# Side-chain swaps in a minibinder against a PadR domain protein

The target is the transcription regulator PadR N-terminal domain-containing protein from Actinomycetospora.

Target sequence: MSTLTTRTRATTPPTGGVRDRERCDTLVLAALASADRDGYGVLERLREGARGTPTPSAQQVFAALHRLARNRLVRRSPADPRAYRLTTTGTRVLAARTSAADAYARALHTLQG

Starting binder sequence: SKKKAVDKFLKGVKKKLDKAKTPAEREKIVKEAAKTLRKAIDAAEKAGKGSKAAKEMVEYIRRRADRAMFTKFGPLPYKEALKLLKIINDALN

Predicted starting complex, target first:
């Protein structure tokens, strides 16, 4: 199931995480696009990018990194065993999901006139 | 300062975790740390009553605790790390 919504409602508290695994995993991939990061670095990058929307919790980031590593979308950095980096496949998956999200946002705008 | 007290407390927790040799020892340390962090958050909220300074202090406690725990739990076996993170996250939120 696609989770193409870009924002929780404005009245929802910014805490409480991101329950959708695909959305959470995609956010974690995005946080790793600019640099190798350890789990805390991913969490902080997501908080910087939140713009008032819910971000994954520490527990959700940890679980997402585990899933992504199992699926070979991220791997441990050779230089720092605490850090993660995107694999070639992870980069491609992120790009595809980003393109799909952009297309969805354009479709929503078109339909609204 | 209160921020310095939080940092000193977390440094002590990290040192205890460095010395721990079993999952049970780490869980005990983390449960005790969680209680102290929860009390610190409750105290900051009560004293500040929603002030900007109180919210900033609560956020400081949360961020510093998250950083310390990721540092110490990242190398642990996955199920143990997740359990310990849950204990801390529940106390912080």
């Amino acid at each position: 199931m696609s989770t193409l919504t870009t924002r929780t409602r404005a009245t929802t508290p910014p805490t409480g995480g991101v329950r959708d695994r695909e959305r959470c995993d995609t956010l974690v991939l995005a946080a790793l696009a600019s640099a190798d990061r350890d789990g805390y670095g991913v969490l902080e990058r997501l908080r910087e990018g939140a713009r008032g929307t819910p971000t994954p919790s520490a527990q959700q980031v940890f679980a997402a990194l585990h899933r992504l590593a199992r699926n070979r979308l991220v791997r441990r950095s050779p230089a720092d065993p605490r850090a993660y980096r995107l694999t070639t496949t992870g980069t491609r998956v992120l790009a595809a999901r980003t393109s799909a999200a952009d297309a969805y946002a354009r479709a929503l705008h078109t339909l609204q006139g | 300062s209160k921020k310095k007290a939080v940092d000193k407390f977390l440094k002590g927790v990290k040192k205890k975790l460095d010395k721990a040799k079993t999952p049970a020892e780490r869980e005990k340390i983390v449960k005790e740390a969680a209680k102290t962090l929860r009390k610190a958050i409750d105290a900051a909220e009560k004293a500040g009553k929603g002030s900007k300074a109180a919210k900033e202090m609560v956020e400081y406690i949360r961020r510093r605790a998250d950083r310390a725990m990721f540092t110490k739990f990242g190398p642990l076996p996955y199920k143990e790390a997740l359990k310990l993170l849950k204990i801390i996250n529940d106390a912080l939120n």

All structures and effects on binding are computed estimates, untested by experiment.

## Tyr78Asp and Leu82Val

Q: What do Tyr78Asp and Leu82Val do to the binder's affinity for the target?

A: They are predicted to lower it sharply, so the starting design remains the parent sequence, on which the next trial builds. In the binder's fourth helix, Tyr78 rests against target Phe62 and His66, while Leu82 only grazes target Gln59 and Phe62. The variant cannot be placed reliably on the target. Losing the aromatic ring may be responsible, but this trial does not separate the swaps.

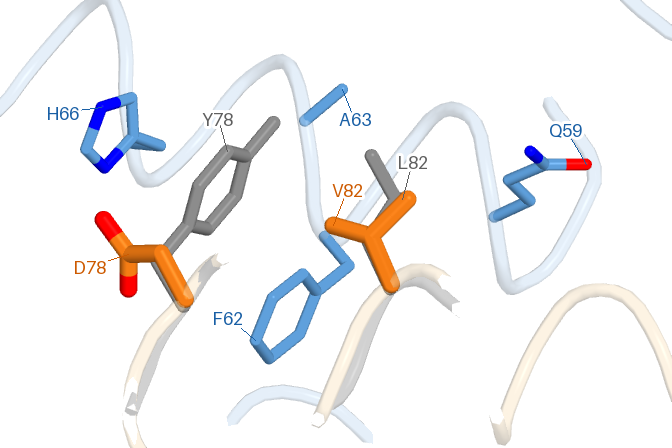
Tyr78Asp and Leu82Val are overlaid on the parent's pose, with old side chains gray, new ones orange, and target Gln59, Phe62, Ala63 and His66 blue. The close-ups each come from a single predicted structure, whose polar contacts are dashed; some don't hold up in repeat predictions, and the text doesn't count them.

## Asn89Asp

Q: Does the Asn89Asp variant bind the target less well than the parent sequence?

A: No, it is predicted to bind better, and the swap is kept. Asn89, late in the binder's fourth helix, leans on target Gln59. Aspartate preserves that contact and adds hydrogen bonds to target Ser57 and the Gln59 backbone. Its carboxylate, similar in size to the old amide but a stronger acceptor, probably suits these donors better.

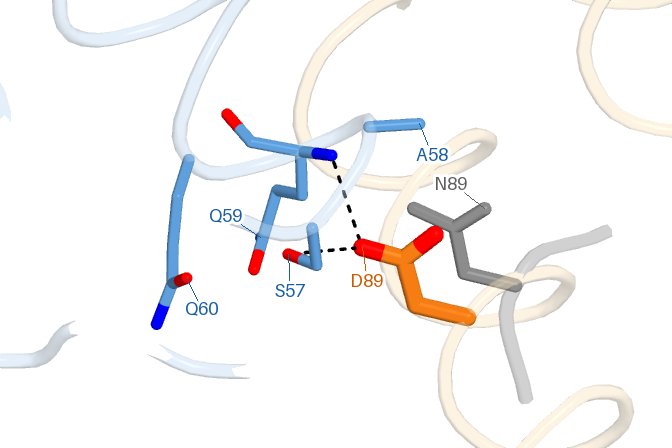
Asn89Asp is shown with target Ser57, Ala58, Gln59 and Gln60.

## Asp89Ser

Q: Can Asp89Ser be regarded as beneficial for engaging the target?

A: No, it is predicted to be detrimental, and the binder keeps Asp89. Serine loses the hydrogen bonds to target Ser57 and the Gln59 backbone, and only brushes Gln59. Being polar seems insufficient here without aspartate's reach and charge.

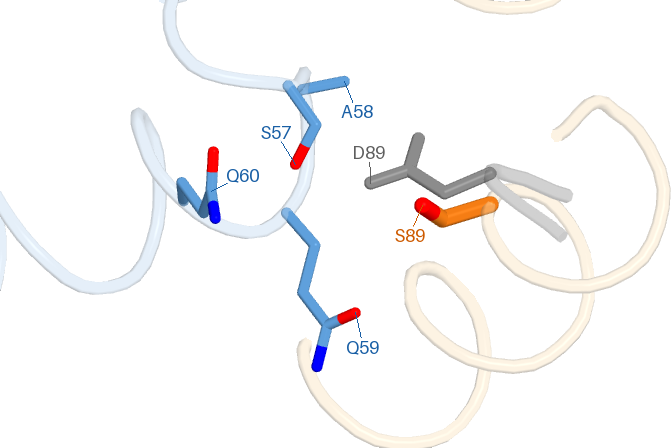
Asp89Ser appears beside target Ser57, Ala58, Gln59 and Gln60.

## Arg67Gly and Lys86Tyr

Q: Is the variant with Arg67Gly and Lys86Tyr worth synthesizing if my goal is tighter binding?

A: No, it is expected to bind far worse, and neither swap is kept. Arg67, in the binder's third helix, lies against target Tyr40, and Lys86, in the fourth, against target Gln59. The variant has no dependable modeled position. Glycine removes a side chain and can destabilize a helix, while tyrosine replaces a flexible, charged chain with a bulky ring, so either could be at fault.

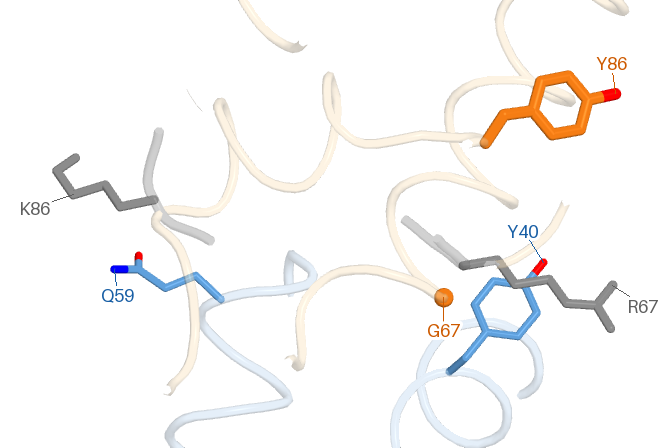
Arg67Gly and Lys86Tyr are overlaid on the parent's pose near target Tyr40 and Gln59.

## Asp66Phe and Leu82Ser

Q: Do Asp66Phe and Leu82Ser strengthen binding to the target?

A: Yes, predicted binding strengthens, and both join Asp89 in the parent sequence. In the binder's third helix, Asp66 touches target Leu43 and forms a salt bridge with target Arg47. Phenylalanine gives up that bridge and settles against target Tyr40, Leu43 and Ala58, a largely nonpolar patch that plausibly favors a ring.

At binder position 82, leucine's contacts with target Gln59 and Ala63 give way to hydrogen bonds to Gln59 from serine's side chain and backbone. Binder Asp89 also shifts its packing from target Gln59 to Ala58 and gains a hydrogen bond to the Ala58 backbone. Neither swap is tested alone, so the credit belongs to the pair.

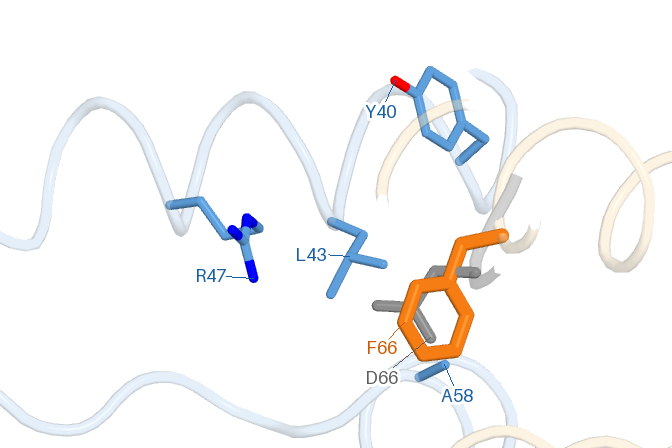
Asp66Phe is shown among target Tyr40, Leu43, Arg47 and Ala58.

## Phe70Met and Tyr78Glu

Q: Are Phe70Met and Tyr78Glu likely to make the binder stickier toward the target?

A: No, it is predicted to be much less sticky, and the parent sequence stands. Phe70, in the binder's third helix, nestles among target Gly39, Tyr40, Leu43, Ala58 and Phe62, while binder Tyr78 covers target Phe62, Ala63 and His66. With both rings gone, no convincing complex emerges, which suggests that at least one is an anchor.

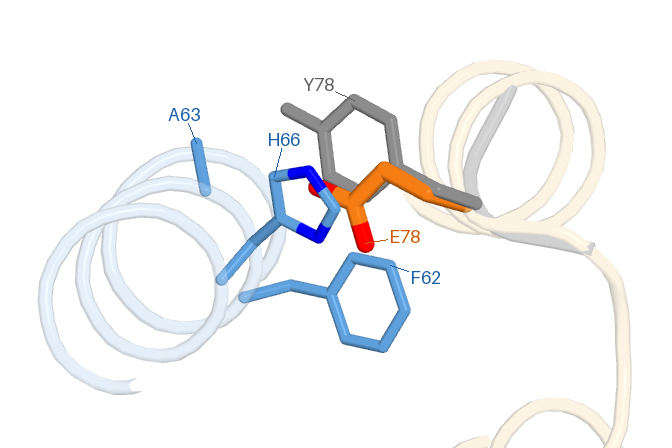
Tyr78Glu is overlaid on the parent's pose beside target Phe62, Ala63 and His66.

## Phe70Trp and Lys86Ala

Q: What do Phe70Trp and Lys86Ala do to affinity?

A: They greatly lower the predicted affinity, and both are dropped. Tryptophan still meets target Gly39 and Phe62, but trades Tyr40, Leu43 and Ala58 for Val61 and Leu65. Alanine scarcely reaches target Gln59, where the parent's lysine rests.

Elsewhere, binder Ser82 loses its backbone hydrogen bond to target Gln59, and binder Asp89 its bond to target Ser57. Binder Leu85 moves from target Gln59 to Ala58, and binder Glu59 gains a hydrogen bond to target Tyr40. The larger ring may push the interface out of register, though losing the lysine could also contribute.

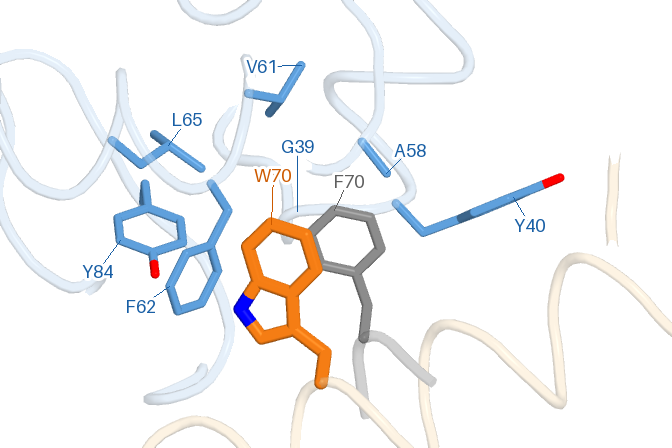
Phe70Trp appears with target Gly39, Tyr40, Ala58, Val61, Phe62 and Leu65.

## Phe70Met

Q: Does the Phe70Met variant bind less well than the parent sequence?

A: Yes, far less well by prediction, so the binder keeps Phe70. Even with binder Tyr78 intact, the variant finds no reliable placement. Methionine is nonpolar but flexible, and probably cannot reproduce the flat ring's fit among target Gly39, Tyr40, Leu43, Ala58 and Phe62.

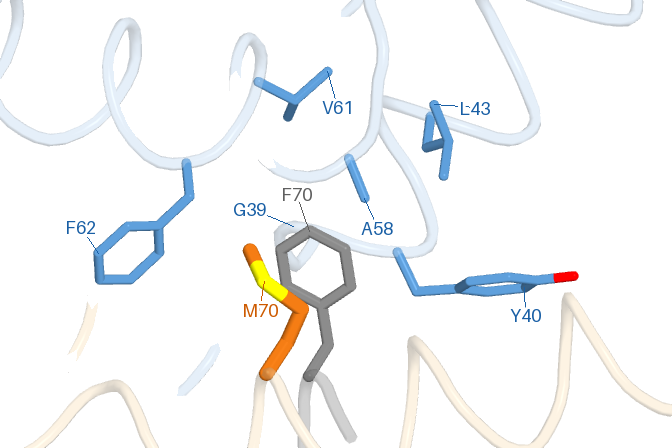
Phe70Met is shown among target Gly39, Tyr40, Leu43, Ala58, Val61 and Phe62.

## Lys86Ala and Asp89Leu

Q: Can Lys86Ala and Asp89Leu be regarded as beneficial for engaging the target?

A: No, they are predicted to be highly detrimental, and neither carries forward. Alanine trims away the chain that rests on target Gln59. Leucine's side chain cannot make aspartate's hydrogen bonds to target Ser57 and the backbone of Ala58 and Gln59. Either loss may matter, and the modeled complex is too uncertain to show new contacts.

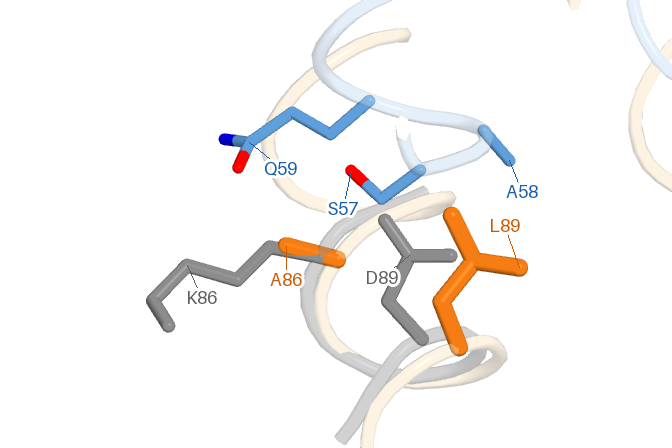
Lys86Ala and Asp89Leu are overlaid on the parent's pose near target Ser57, Ala58 and Gln59.

## Tyr78Gln

Q: Is the Tyr78Gln variant worth making if I want tighter binding?

A: No, its predicted binding is far worse, and binder Tyr78 stays. The variant yields no trustworthy bound arrangement. Glutamine can form hydrogen bonds, as tyrosine can, so the likelier loss is the broad aromatic face against target Phe62, Ala63 and His66.

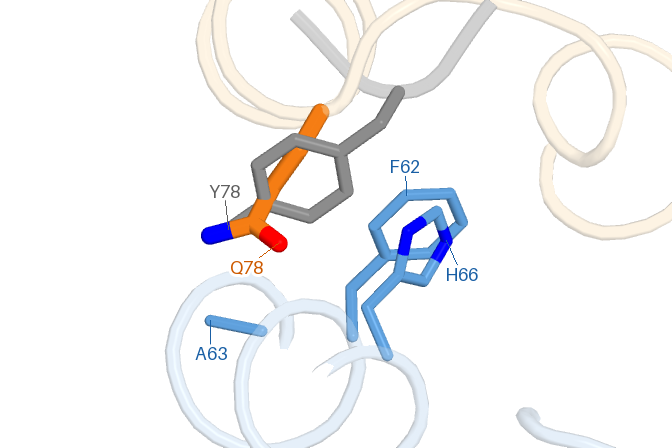
Tyr78Gln appears beside target Phe62, Ala63 and His66.

## Ser82Trp

Q: Does Ser82Trp strengthen binding to the target?

A: No, computed binding gets much weaker, so the binder retains Ser82. Tryptophan removes the hydroxyl that bonds to target Gln59 and adds far more bulk than either serine or the original leucine. Crowding is a reasonable explanation, although the variant's placement is too doubtful to confirm it.

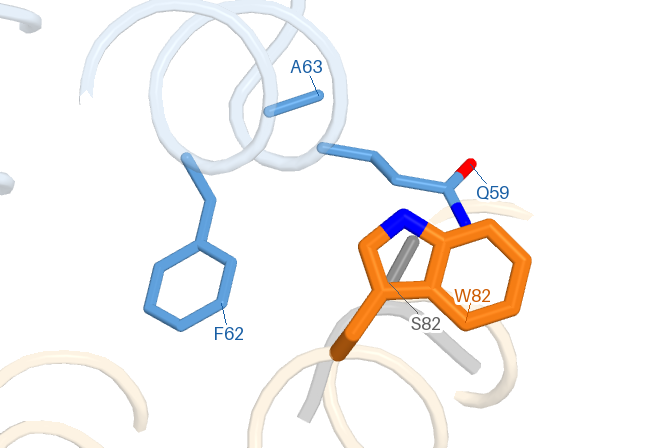
Ser82Trp is shown with target Gln59, Phe62 and Ala63.

## Asp89Leu

Q: Is Asp89Leu alone likely to make the binder stickier?

A: No, it is expected to be far less sticky, and the swap is set aside. Even with binder Lys86 present, no well-defined complex is predicted. Leucine branches much as aspartate does, but offers no acceptor to target Ser57 or the backbone of Ala58 and Gln59, so those hydrogen bonds appear to matter more than shape.

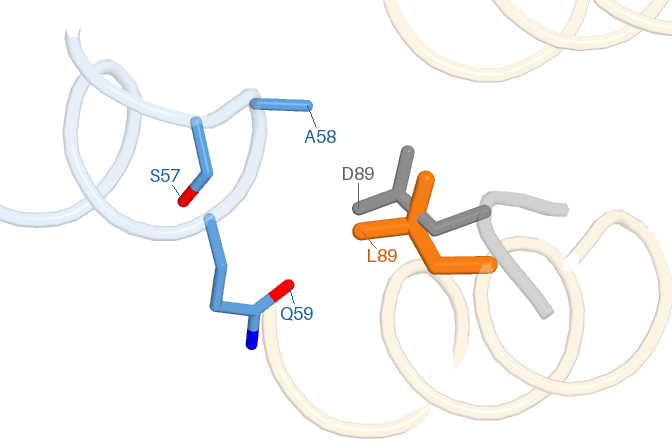
Asp89Leu appears beside target Ser57, Ala58 and Gln59.

## Arg62Lys and Lys86Met

Q: What do Arg62Lys and Lys86Met do to the binder's affinity?

A: They lower its computed affinity steeply, leaving the parent sequence unchanged. Arg62, in the binder's third helix, sits near the similarly charged target Arg47, and lysine keeps that charge. Methionine is uncharged but preserves much of the chain that binder Lys86 lays against target Gln59. Both swaps look mild, yet the variant cannot be positioned with confidence. The contacts do not explain this result.

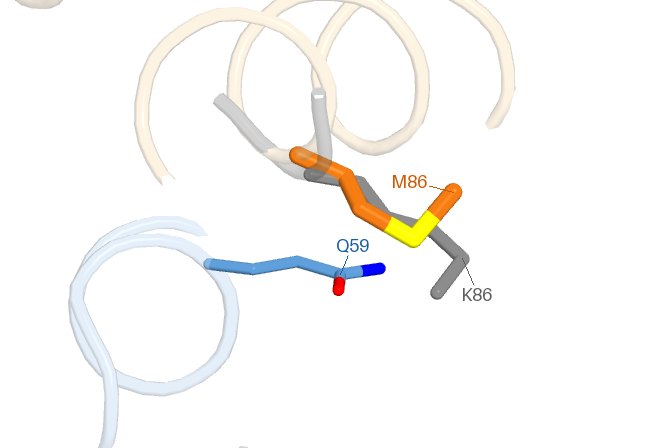
Lys86Met is shown next to target Gln59.

## Tyr78Glu

Q: Does the Tyr78Glu variant bind less well than the parent sequence?

A: Yes, it is predicted to bind much less well, and it is discarded. A carboxylate replaces the ring lying on target Phe62, Ala63 and His66, and the binding geometry becomes uncertain. Because neutral glutamine also fares badly, the missing ring is a likelier cause than the added charge.

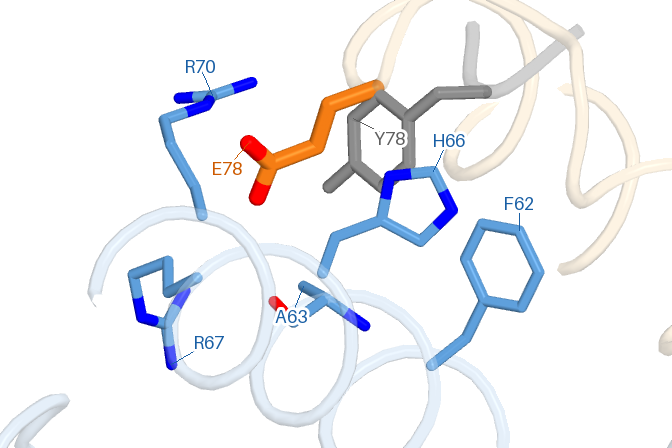
Tyr78Glu appears with target Phe62, Ala63, His66, Arg67 and Arg70.

## Leu85Phe

Q: Can Leu85Phe be regarded as beneficial for engaging the target?

A: Yes, it is predicted to be beneficial, and it enters the parent sequence. Leu85, in the binder's fourth helix, contacts target Gln59 and Phe62. Phenylalanine holds on to these and extends to target Ala58, although binder Arg63 loses touch with target Tyr40. The broader side chain probably fills this space more fully and gives target Phe62 an aromatic partner.

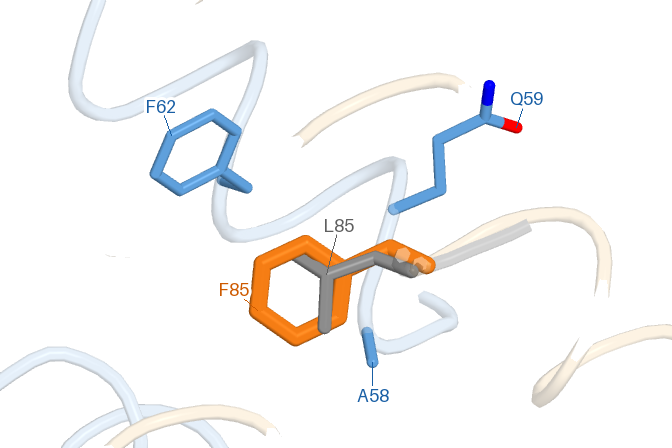
Leu85Phe is shown with target Ala58, Gln59 and Phe62.

## Asp89His

Q: Is the Asp89His variant worth synthesizing for tighter binding?

A: No, it is expected to bind far worse, and binder Asp89 remains. Modeling gives no credible arrangement on the target. Histidine can form hydrogen bonds, but its larger, usually neutral ring probably cannot match a compact carboxylate against target Ser57 and the backbone of Ala58 and Gln59.

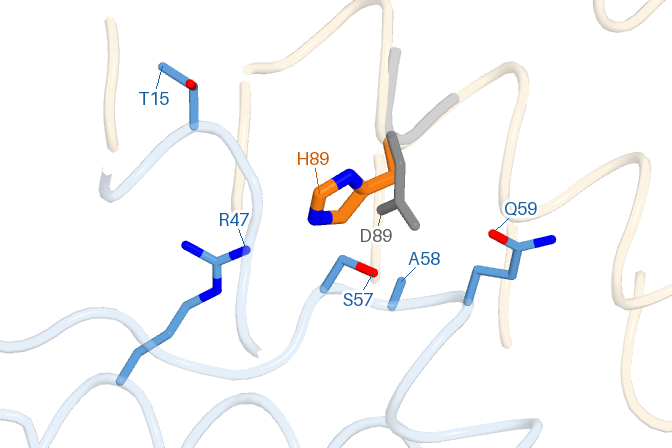
Asp89His is overlaid on the parent's pose with target Thr15, Arg47, Ser57, Ala58 and Gln59.

## What the predictions favor

The best design carries Asp66Phe, Leu82Ser, Leu85Phe and Asn89Asp. It is predicted to bind far better than the start, with a confidently modeled interface.

Final binder sequence: SKKKAVDKFLKGVKKKLDKAKTPAEREKIVKEAAKTLRKAIDAAEKAGKGSKAAKEMVEYIRRRAFRAMFTKFGPLPYKEASKLFKIIDDALN

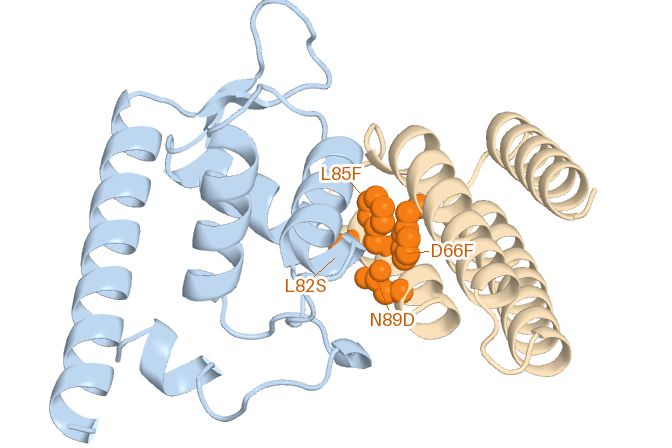
The final complex shows the target in pale blue and the binder in pale orange, with side chains that differ from the start as orange spheres.

The predictions favor an aromatic face across the binder's third and fourth helices. Binder Phe66 and Phe70 cover target Tyr40, Leu43 and Ala58, while binder Tyr78 and Phe85 gather around target Phe62. Single swaps support the rings at positions 70, 78 and 85, whereas Phe66 is supported only together with Ser82.

Beside that face, they favor compact hydrogen-bonding groups: serine at binder position 82 for target Gln59, and aspartate at 89 for target Ser57 and the neighboring backbone. Asparagine and serine do less well at 89, and leucine and histidine far less well.

They argue against replacing the rings at binder positions 70 and 78 with flexible chains, and against tryptophan at 82. Keeping the binder's Arg62, Arg67 and Lys86 and avoiding tryptophan at 70 also looks prudent, though that evidence comes only from paired swaps.